User: The target is glycine cleavage system H protein from Pseudomonadota.

Target sequence: MNIPENLQYTAEHLWVRPDENGHWLAGITDHAQDLLGDIVYVEAPKPGTRLSAGQPCGLVESVKTGSDLHAPLDGTVTAINEALQITPEEINDRPYDAWIFSFEPEHAPTGLLSAAEYRALLG

Starting minibinder sequence: SEEERRRRERAEFEERVKILLRNYLKYVLRKYRKGELNLDEALEVLEVLMARILRTIEEFERRNQ

Backbone model:
């Protein structure tokens, strides 16, 4: 199970990190892509969408099933990774490079898990 | 307007269906080329995936009555 130390996580299996521009990137963890199986579609939240932490904001579909994406923090979506509309399997191959959407947090982030805390959640 | 919103929703839905079709084909063809499915198995998987697309289309049309 790959859980990079330099990322923060949610209980809903998203990873997040800030980029150099002060926006944050979000994707799903290696654990989540393994549970889902081969991913065929991603419905990211649209740019401009208001995010409420913990609320559904998008969808990931695999051959087996679909799963909601849950907003990691309060904020506003700034961009989506359009490459995932063509090659969503990048999420399976490189989950920590395959960011799904970027957003601007509304406030200082709270409630995120460290890699150690996320690993403990998985048990 | 309401008319403009419905037009955008239909266009977005049609694009989603195209993406799903392309990715379902990629999935099945990849498994077939790796030898993980023979031809009959590949066809059976495609039939299941097409049925999912048809249900998705039916649900969209029902909600937009």
């Amino acid at each position: 199970m790959n859980i990079p130390e330099n990322l923060q996580y949610t209980a809903e299996h998203l990873w997040v990190r800030p980029d150099e521009n002060g926006h944050w990137l979000a994707g799903i963890t290696d654990h989540a892509q393994d549970l889902l199986g081969d991913i065929v579609y991603v419905e990211a939240p649209k740019p401009g969408t208001r995010l409420s932490a913990g609320q559904p904001c998008g969808l990931v579909e695999s051959v087996k099933t679909g799963s909601d994406l849950h907003a990691p923090l309060d904020g506003t979506v700034t961009a989506i990774n359009e490459a995932l509309q063509i090659t969503p399997e990048e999420i399976n191959d490189r989950p920590y490079d395959a960011w799904i959407f970027s957003f601007e947090p509304e406030h200082a982030p709270t409630g995120l898990l460290s890699a150690a805390e996320y690993r403990a959640l998985l048990g | 307007s309401e008319e403009e919103r419905r037009r955008r929703e239909r266009a977005e839905f049609e694009e989603r269906v195209k993406i799903l079709l392309r990715n379902y084909l990629k999935y099945v063809l990849r498994k077939y080329r790796k030898g993980e499915l023979n031809l009959d198995e590949a066809l059976e998987v495609l039939e299941v995936l097409m049925a999912r697309i048809l249900r998705t289309i039916e649900e969209f049309e029902r909600r937009n009555q």

Every structure and binding outcome here comes from prediction rather than measurement.

How does the binder variant Y24K fare against the target compared with the start?

Advisor: It is predicted to fare worse. The substitution trades an aromatic ring on helix 1 for a flexible, positively charged chain. Neither version has a reliable pose on the target, so contacts cannot explain the drop. The start remains the running best.

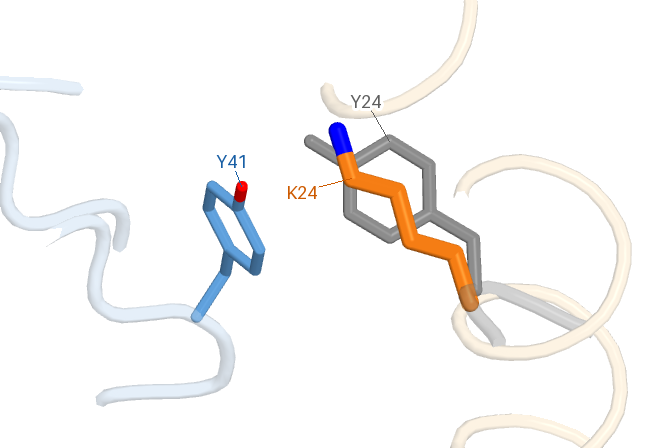
Y24K near target Y41, with the old binder laid onto the new pose, the old side chain in gray, the new one in orange and the target residue in blue. Only one of the repeated predictions is pictured each time, with dashes for its possible hydrogen bonds; the text goes by what most predictions agree on, which may be fewer bonds.

User: What is the expected affinity change for L39F?

Advisor: None to speak of is expected. A leucine on helix 2 becomes a larger, aromatic phenylalanine, and the binder's placement stays uncertain. The substitution is not kept.

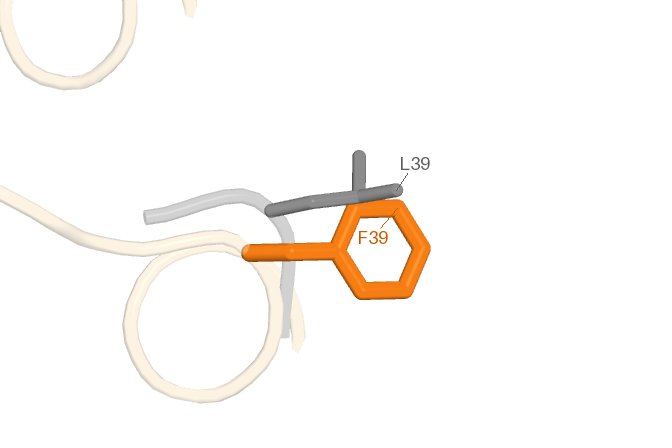
L39F, with no target residue close enough to be drawn.

User: What's L20R likely to do to binding?

Advisor: The prediction is a large enhancement. The binder now takes a well-defined pose, in which R20 on helix 1 rests against target Y41 and forms a salt bridge with target E61. Arginine probably suits this spot because its long chain can lie along the ring while its charged tip reaches the carboxylate, a pairing leucine cannot offer. This variant becomes the running best.

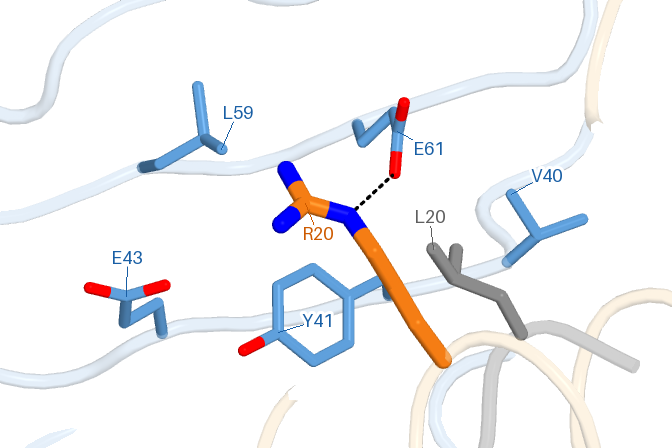
L20R with target V40, Y41, E43, L59 and E61.

User: How does L43I compare with the running best?

Advisor: It fares about equally in the predictions. Neither leucine nor its isomer isoleucine keeps up a contact with the target from this helix 2 position, which may be why the swap matters so little. The binder keeps L43.

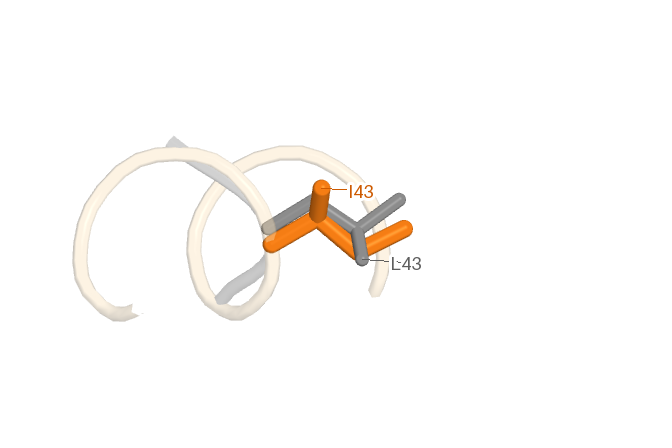
L43I, with no target residue near enough to show.

User: What affinity change is expected for I53L?

Advisor: An increase is expected. This helix 2 residue has no lasting contact with the target before or after, so the contacts do not explain the gain. Leucine generally favors helices more than the beta-branched isoleucine does and might steady the binder, but that is only an inference. I53L joins L20R in the running best.

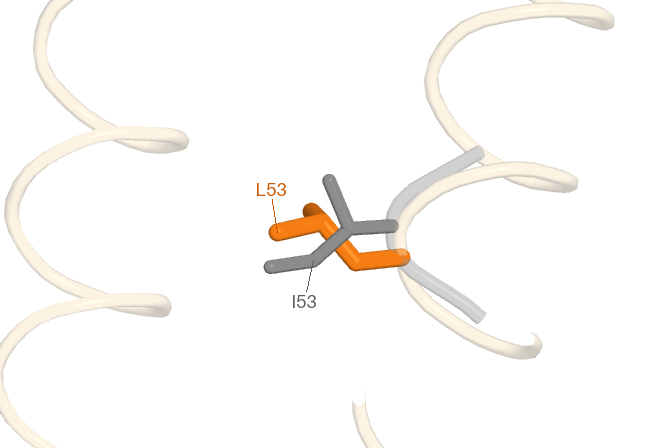
I53L, with no target residue within drawing range.

User: What is R52Y likely to do to binding?

Advisor: It is predicted to diminish it greatly. From helix 2, binder R52 lies against target E61 and T65, forms a salt bridge with E61, and hydrogen-bonds to the target backbone at S62 and V63. Tyrosine only grazes target E61 and K64, presumably because it lacks arginine's charge and spread of hydrogen-bond donors. A new hydrogen bond from binder N23 to the backbone of target V40 does not compensate, and R52 stays.

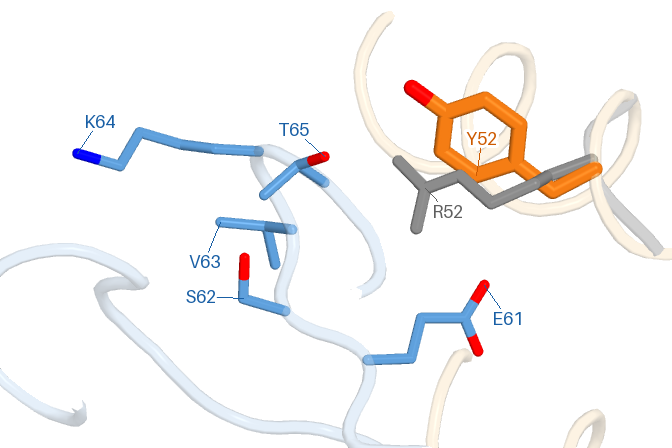
R52Y with target E61, S62, V63, K64 and T65.

User: How does N23I fare against the running best?

Advisor: Far worse, by prediction. Binder N23, on helix 1, hydrogen-bonds to the backbone of target Q85 and sits against target P88. Isoleucine nestles among target V40, Q85 and P88, but its side chain cannot make a hydrogen bond. Added nonpolar contact seems a poor replacement for a small amide that pairs with the backbone, so N23 is retained.

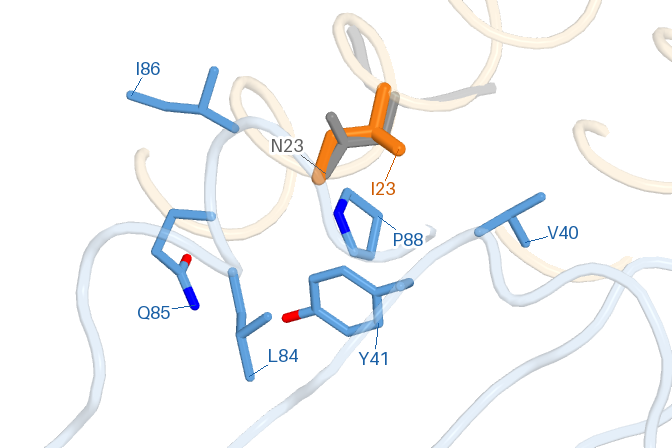
N23I with target V40, Y41, L84, Q85, I86 and P88.

User: What is the expected affinity change for R20D?

Advisor: A large decrease is expected. Binder R20 lies along target Y41 and pairs with target E61, whereas with aspartate the binder no longer has a dependable pose. The shorter side chain would probably give up the packing and bring a negative charge toward that glutamate. The running best keeps R20.

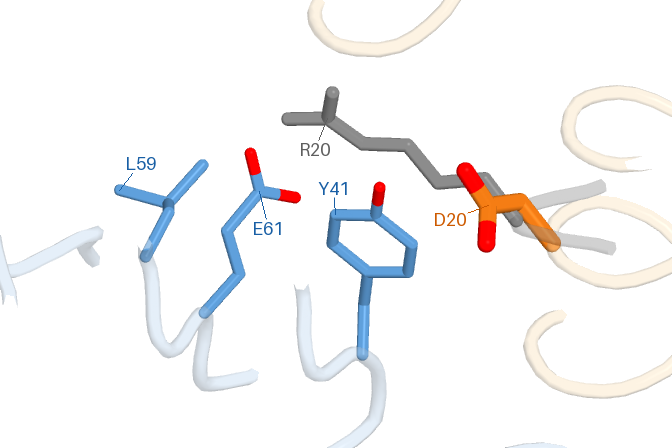
R20D with target Y41, L59 and E61.

User: What's Y24H likely to do to binding?

Advisor: It is predicted to enhance it. Histidine preserves what tyrosine does from helix 1, fitting against target V40 and E61 and hydrogen-bonding to E61. Elsewhere, binder V45 now meets target V63, and binder R52 adds a hydrogen bond to the backbone of target K64. The smaller polar ring may let helix 2 settle closer. Lysine's poorer result could reflect a need for a ring, though that trial uses a different background. Y24H is carried forward.

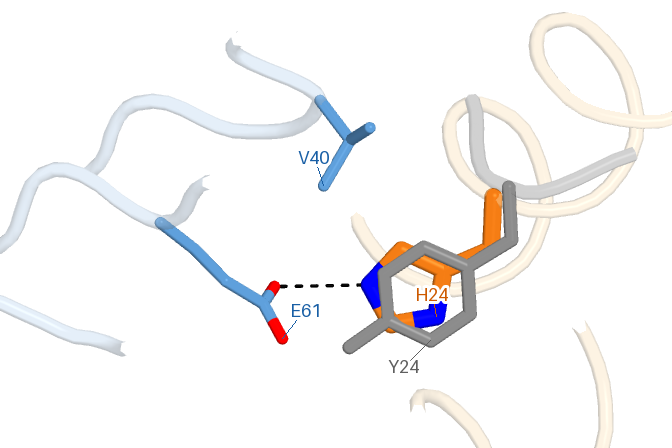
Y24H with target V40 and E61.

User: How does the R30K variant fare?

Advisor: About equally, according to the prediction. Binder R30 on helix 1 forms a salt bridge with target E89, while lysine keeps the positive charge but only brushes that residue. The bridge appears to contribute little. The running best is unchanged.

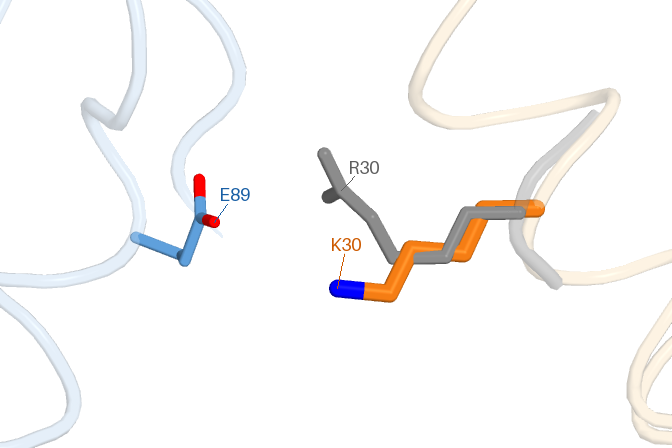
R30K with target E89.

User: What change in affinity is expected from R16V?

Advisor: A decrease is expected. On helix 1, binder R16 lies against target E43 and forms a salt bridge with it. Valine is short and uncharged, and makes only glancing contact with target Y41 and E43. Losing the charge pair is the likely cost, so R16 stays.

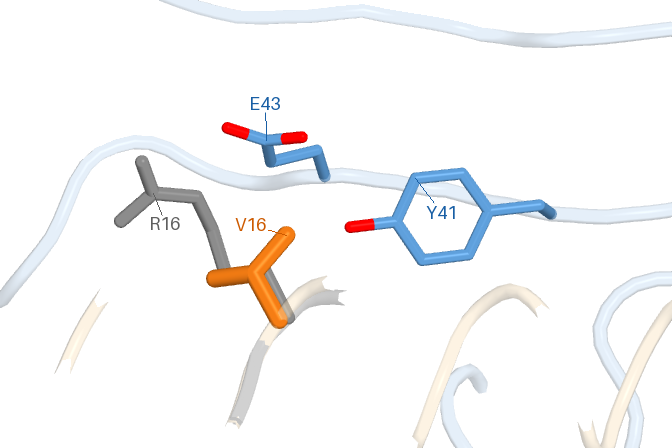
R16V with target Y41 and E43.

User: What is R30H likely to do to binding?

Advisor: Likely nothing, going by the prediction. Histidine gives up the salt bridge to target E89 and holds no regular contact with the target. Together with the lysine trial, this suggests that the bridge from binder position 30 is dispensable. With nothing gained, R30 remains.

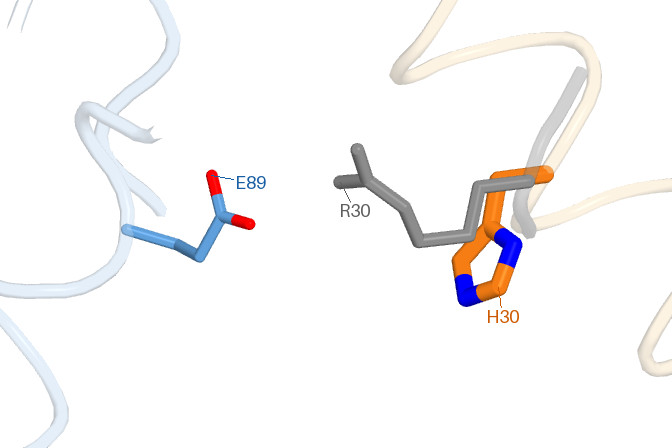
R30H with target E89.

User: How does L49R fare compared with the running best?

Advisor: It is predicted to fare far worse. Binder L49, on helix 2, only lightly touches target V40, E61, S62 and V63, yet with arginine there the binder has no convincing placement. A long, charged side chain may not fit where the two proteins approach each other, even with a target glutamate nearby. L49 is kept.

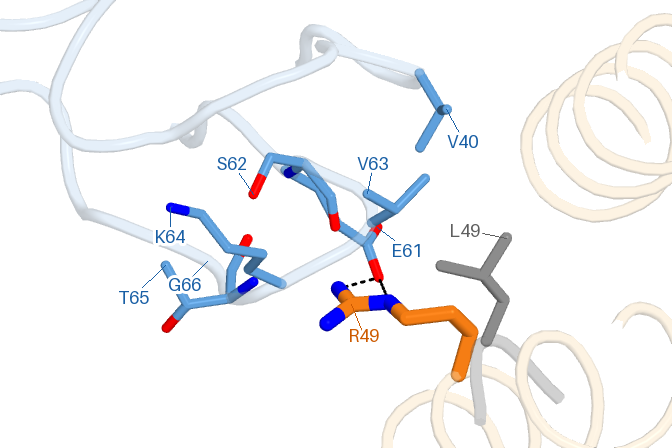
L49R with target V40 and the stretch from E61 to G66.

User: What is the expected affinity change for R16Y?

Advisor: A large decrease is expected. Tyrosine leans on target Y41 and E43 and hydrogen-bonds to E43, but arginine's salt bridge is gone. As with valine, a neutral side chain seems unable to replace the positive charge. The contacts do not explain why tyrosine costs more than valine. The binder keeps R16.

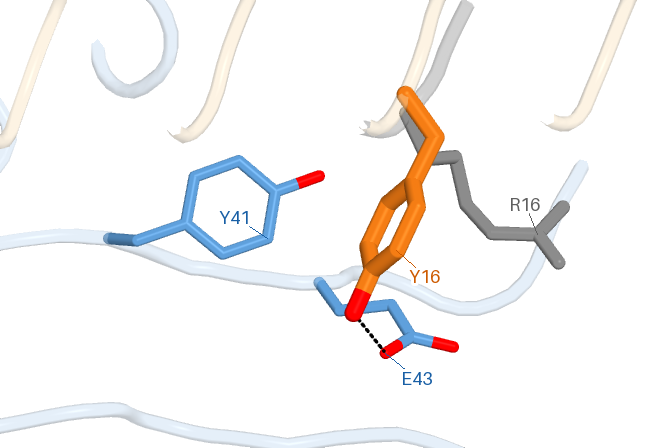
R16Y with target Y41 and E43.

User: What's L49H likely to do to binding?

Advisor: The prediction is that it diminishes it sharply. Of leucine's light contacts, histidine retains only the one with target E61. Binder H24 also loses its hydrogen bond to that glutamate, and binder N23 comes away from target P88 while gaining a hydrogen bond to the backbone of target V40. Alongside the arginine trial, this suggests that polar side chains at binder position 49 disturb the surrounding interface. L49 stays.

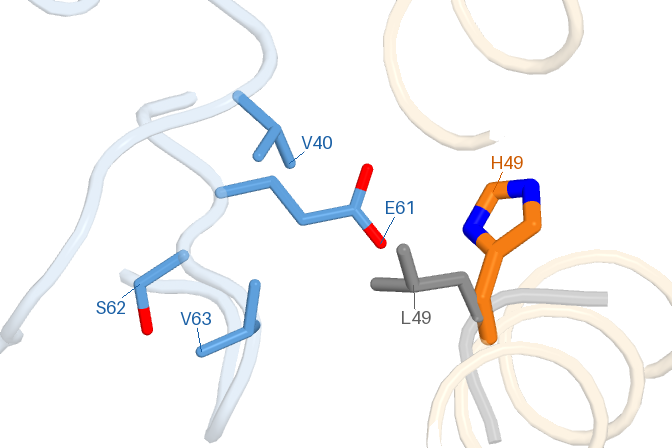
L49H with target V40, E61, S62 and V63.

User: How does K26I compare with the running best?

Advisor: It is predicted to fare about equally. Binder K26 on helix 1 hydrogen-bonds to the backbone of target I86, whereas isoleucine makes no persistent contact. Binder N23 meanwhile exchanges its packing against target P88 for a hydrogen bond to the backbone of target V40. Either the lysine's bond matters little or the rearrangement offsets its loss. The substitution is not carried forward.

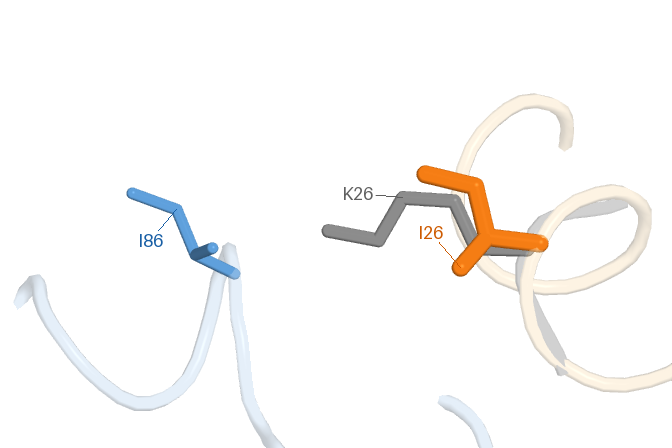
K26I with target I86.

User: What affinity change is expected for Y27R?

Advisor: A large decrease is expected. Binder Y27, on helix 1, spreads its ring over target D38, V40 and V63 and hydrogen-bonds to D38. With arginine, the binder cannot be placed reliably. Although arginine could in principle pair with the aspartate, it probably covers the valines less well than an aromatic ring does. Y27 is retained.

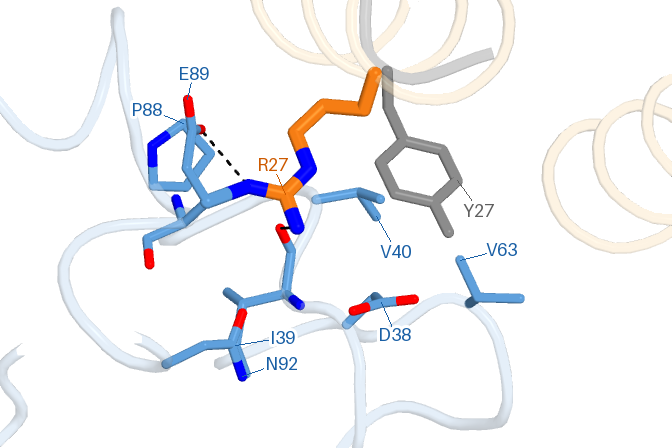
Y27R with target D38, I39, V40, V63, P88, E89 and N92.

User: Which design ranks best overall?

Advisor: The variant carrying L20R, Y24H and I53L. It is predicted to bind far better than the start, and its interface is modelled with confidence.

Final sequence: SEEERRRRERAEFEERVKIRLRNHLKYVLRKYRKGELNLDEALEVLEVLMARLLRTIEEFERRNQ

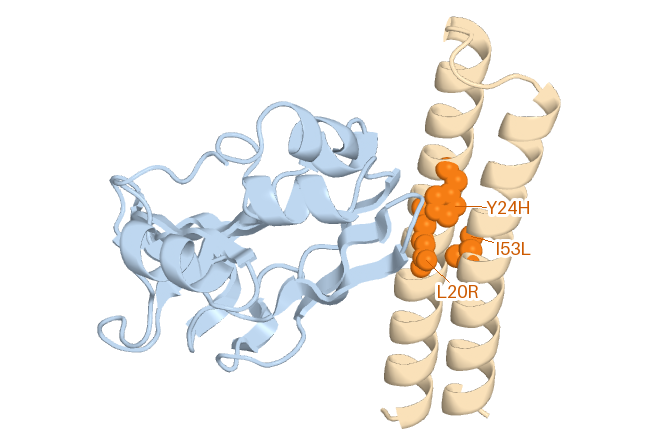
The whole final complex, with the target in pale blue, the binder in pale orange and the side chains that differ from the start as orange spheres.

User: What does this target want from a binder?

Advisor: The predictions favor arginines that reach the glutamates on the target's strands. Binder R20 and R52 both pair with target E61, with R20 also resting on target Y41 and R52 bonding to the target backbone from S62 to K64. Binder R16 pairs with target E43.

Around those charges, they favor a tyrosine at binder position 27 over target D38, V40 and V63, a compact polar ring at 24 beside target V40 and E61, and a small amide at 23 for the backbone of target Q85. Leucine is preferred at binder position 49, despite its light contacts, and ranks above isoleucine at 53, where neither holds a target contact. The substitutions tried at binder positions 26, 30, 39 and 43 make little predicted difference, so not every modelled salt bridge or hydrogen bond is essential.

The predictions argue against neutral replacements for binder R16 or R52, an acid or leucine at 20, and trading the hydrogen bond at 23 for nonpolar packing. They also discourage adding positive charge simply because the target is acidic: lysine at binder position 24 and arginine at 27 or 49 all rank lower, as does histidine at 49.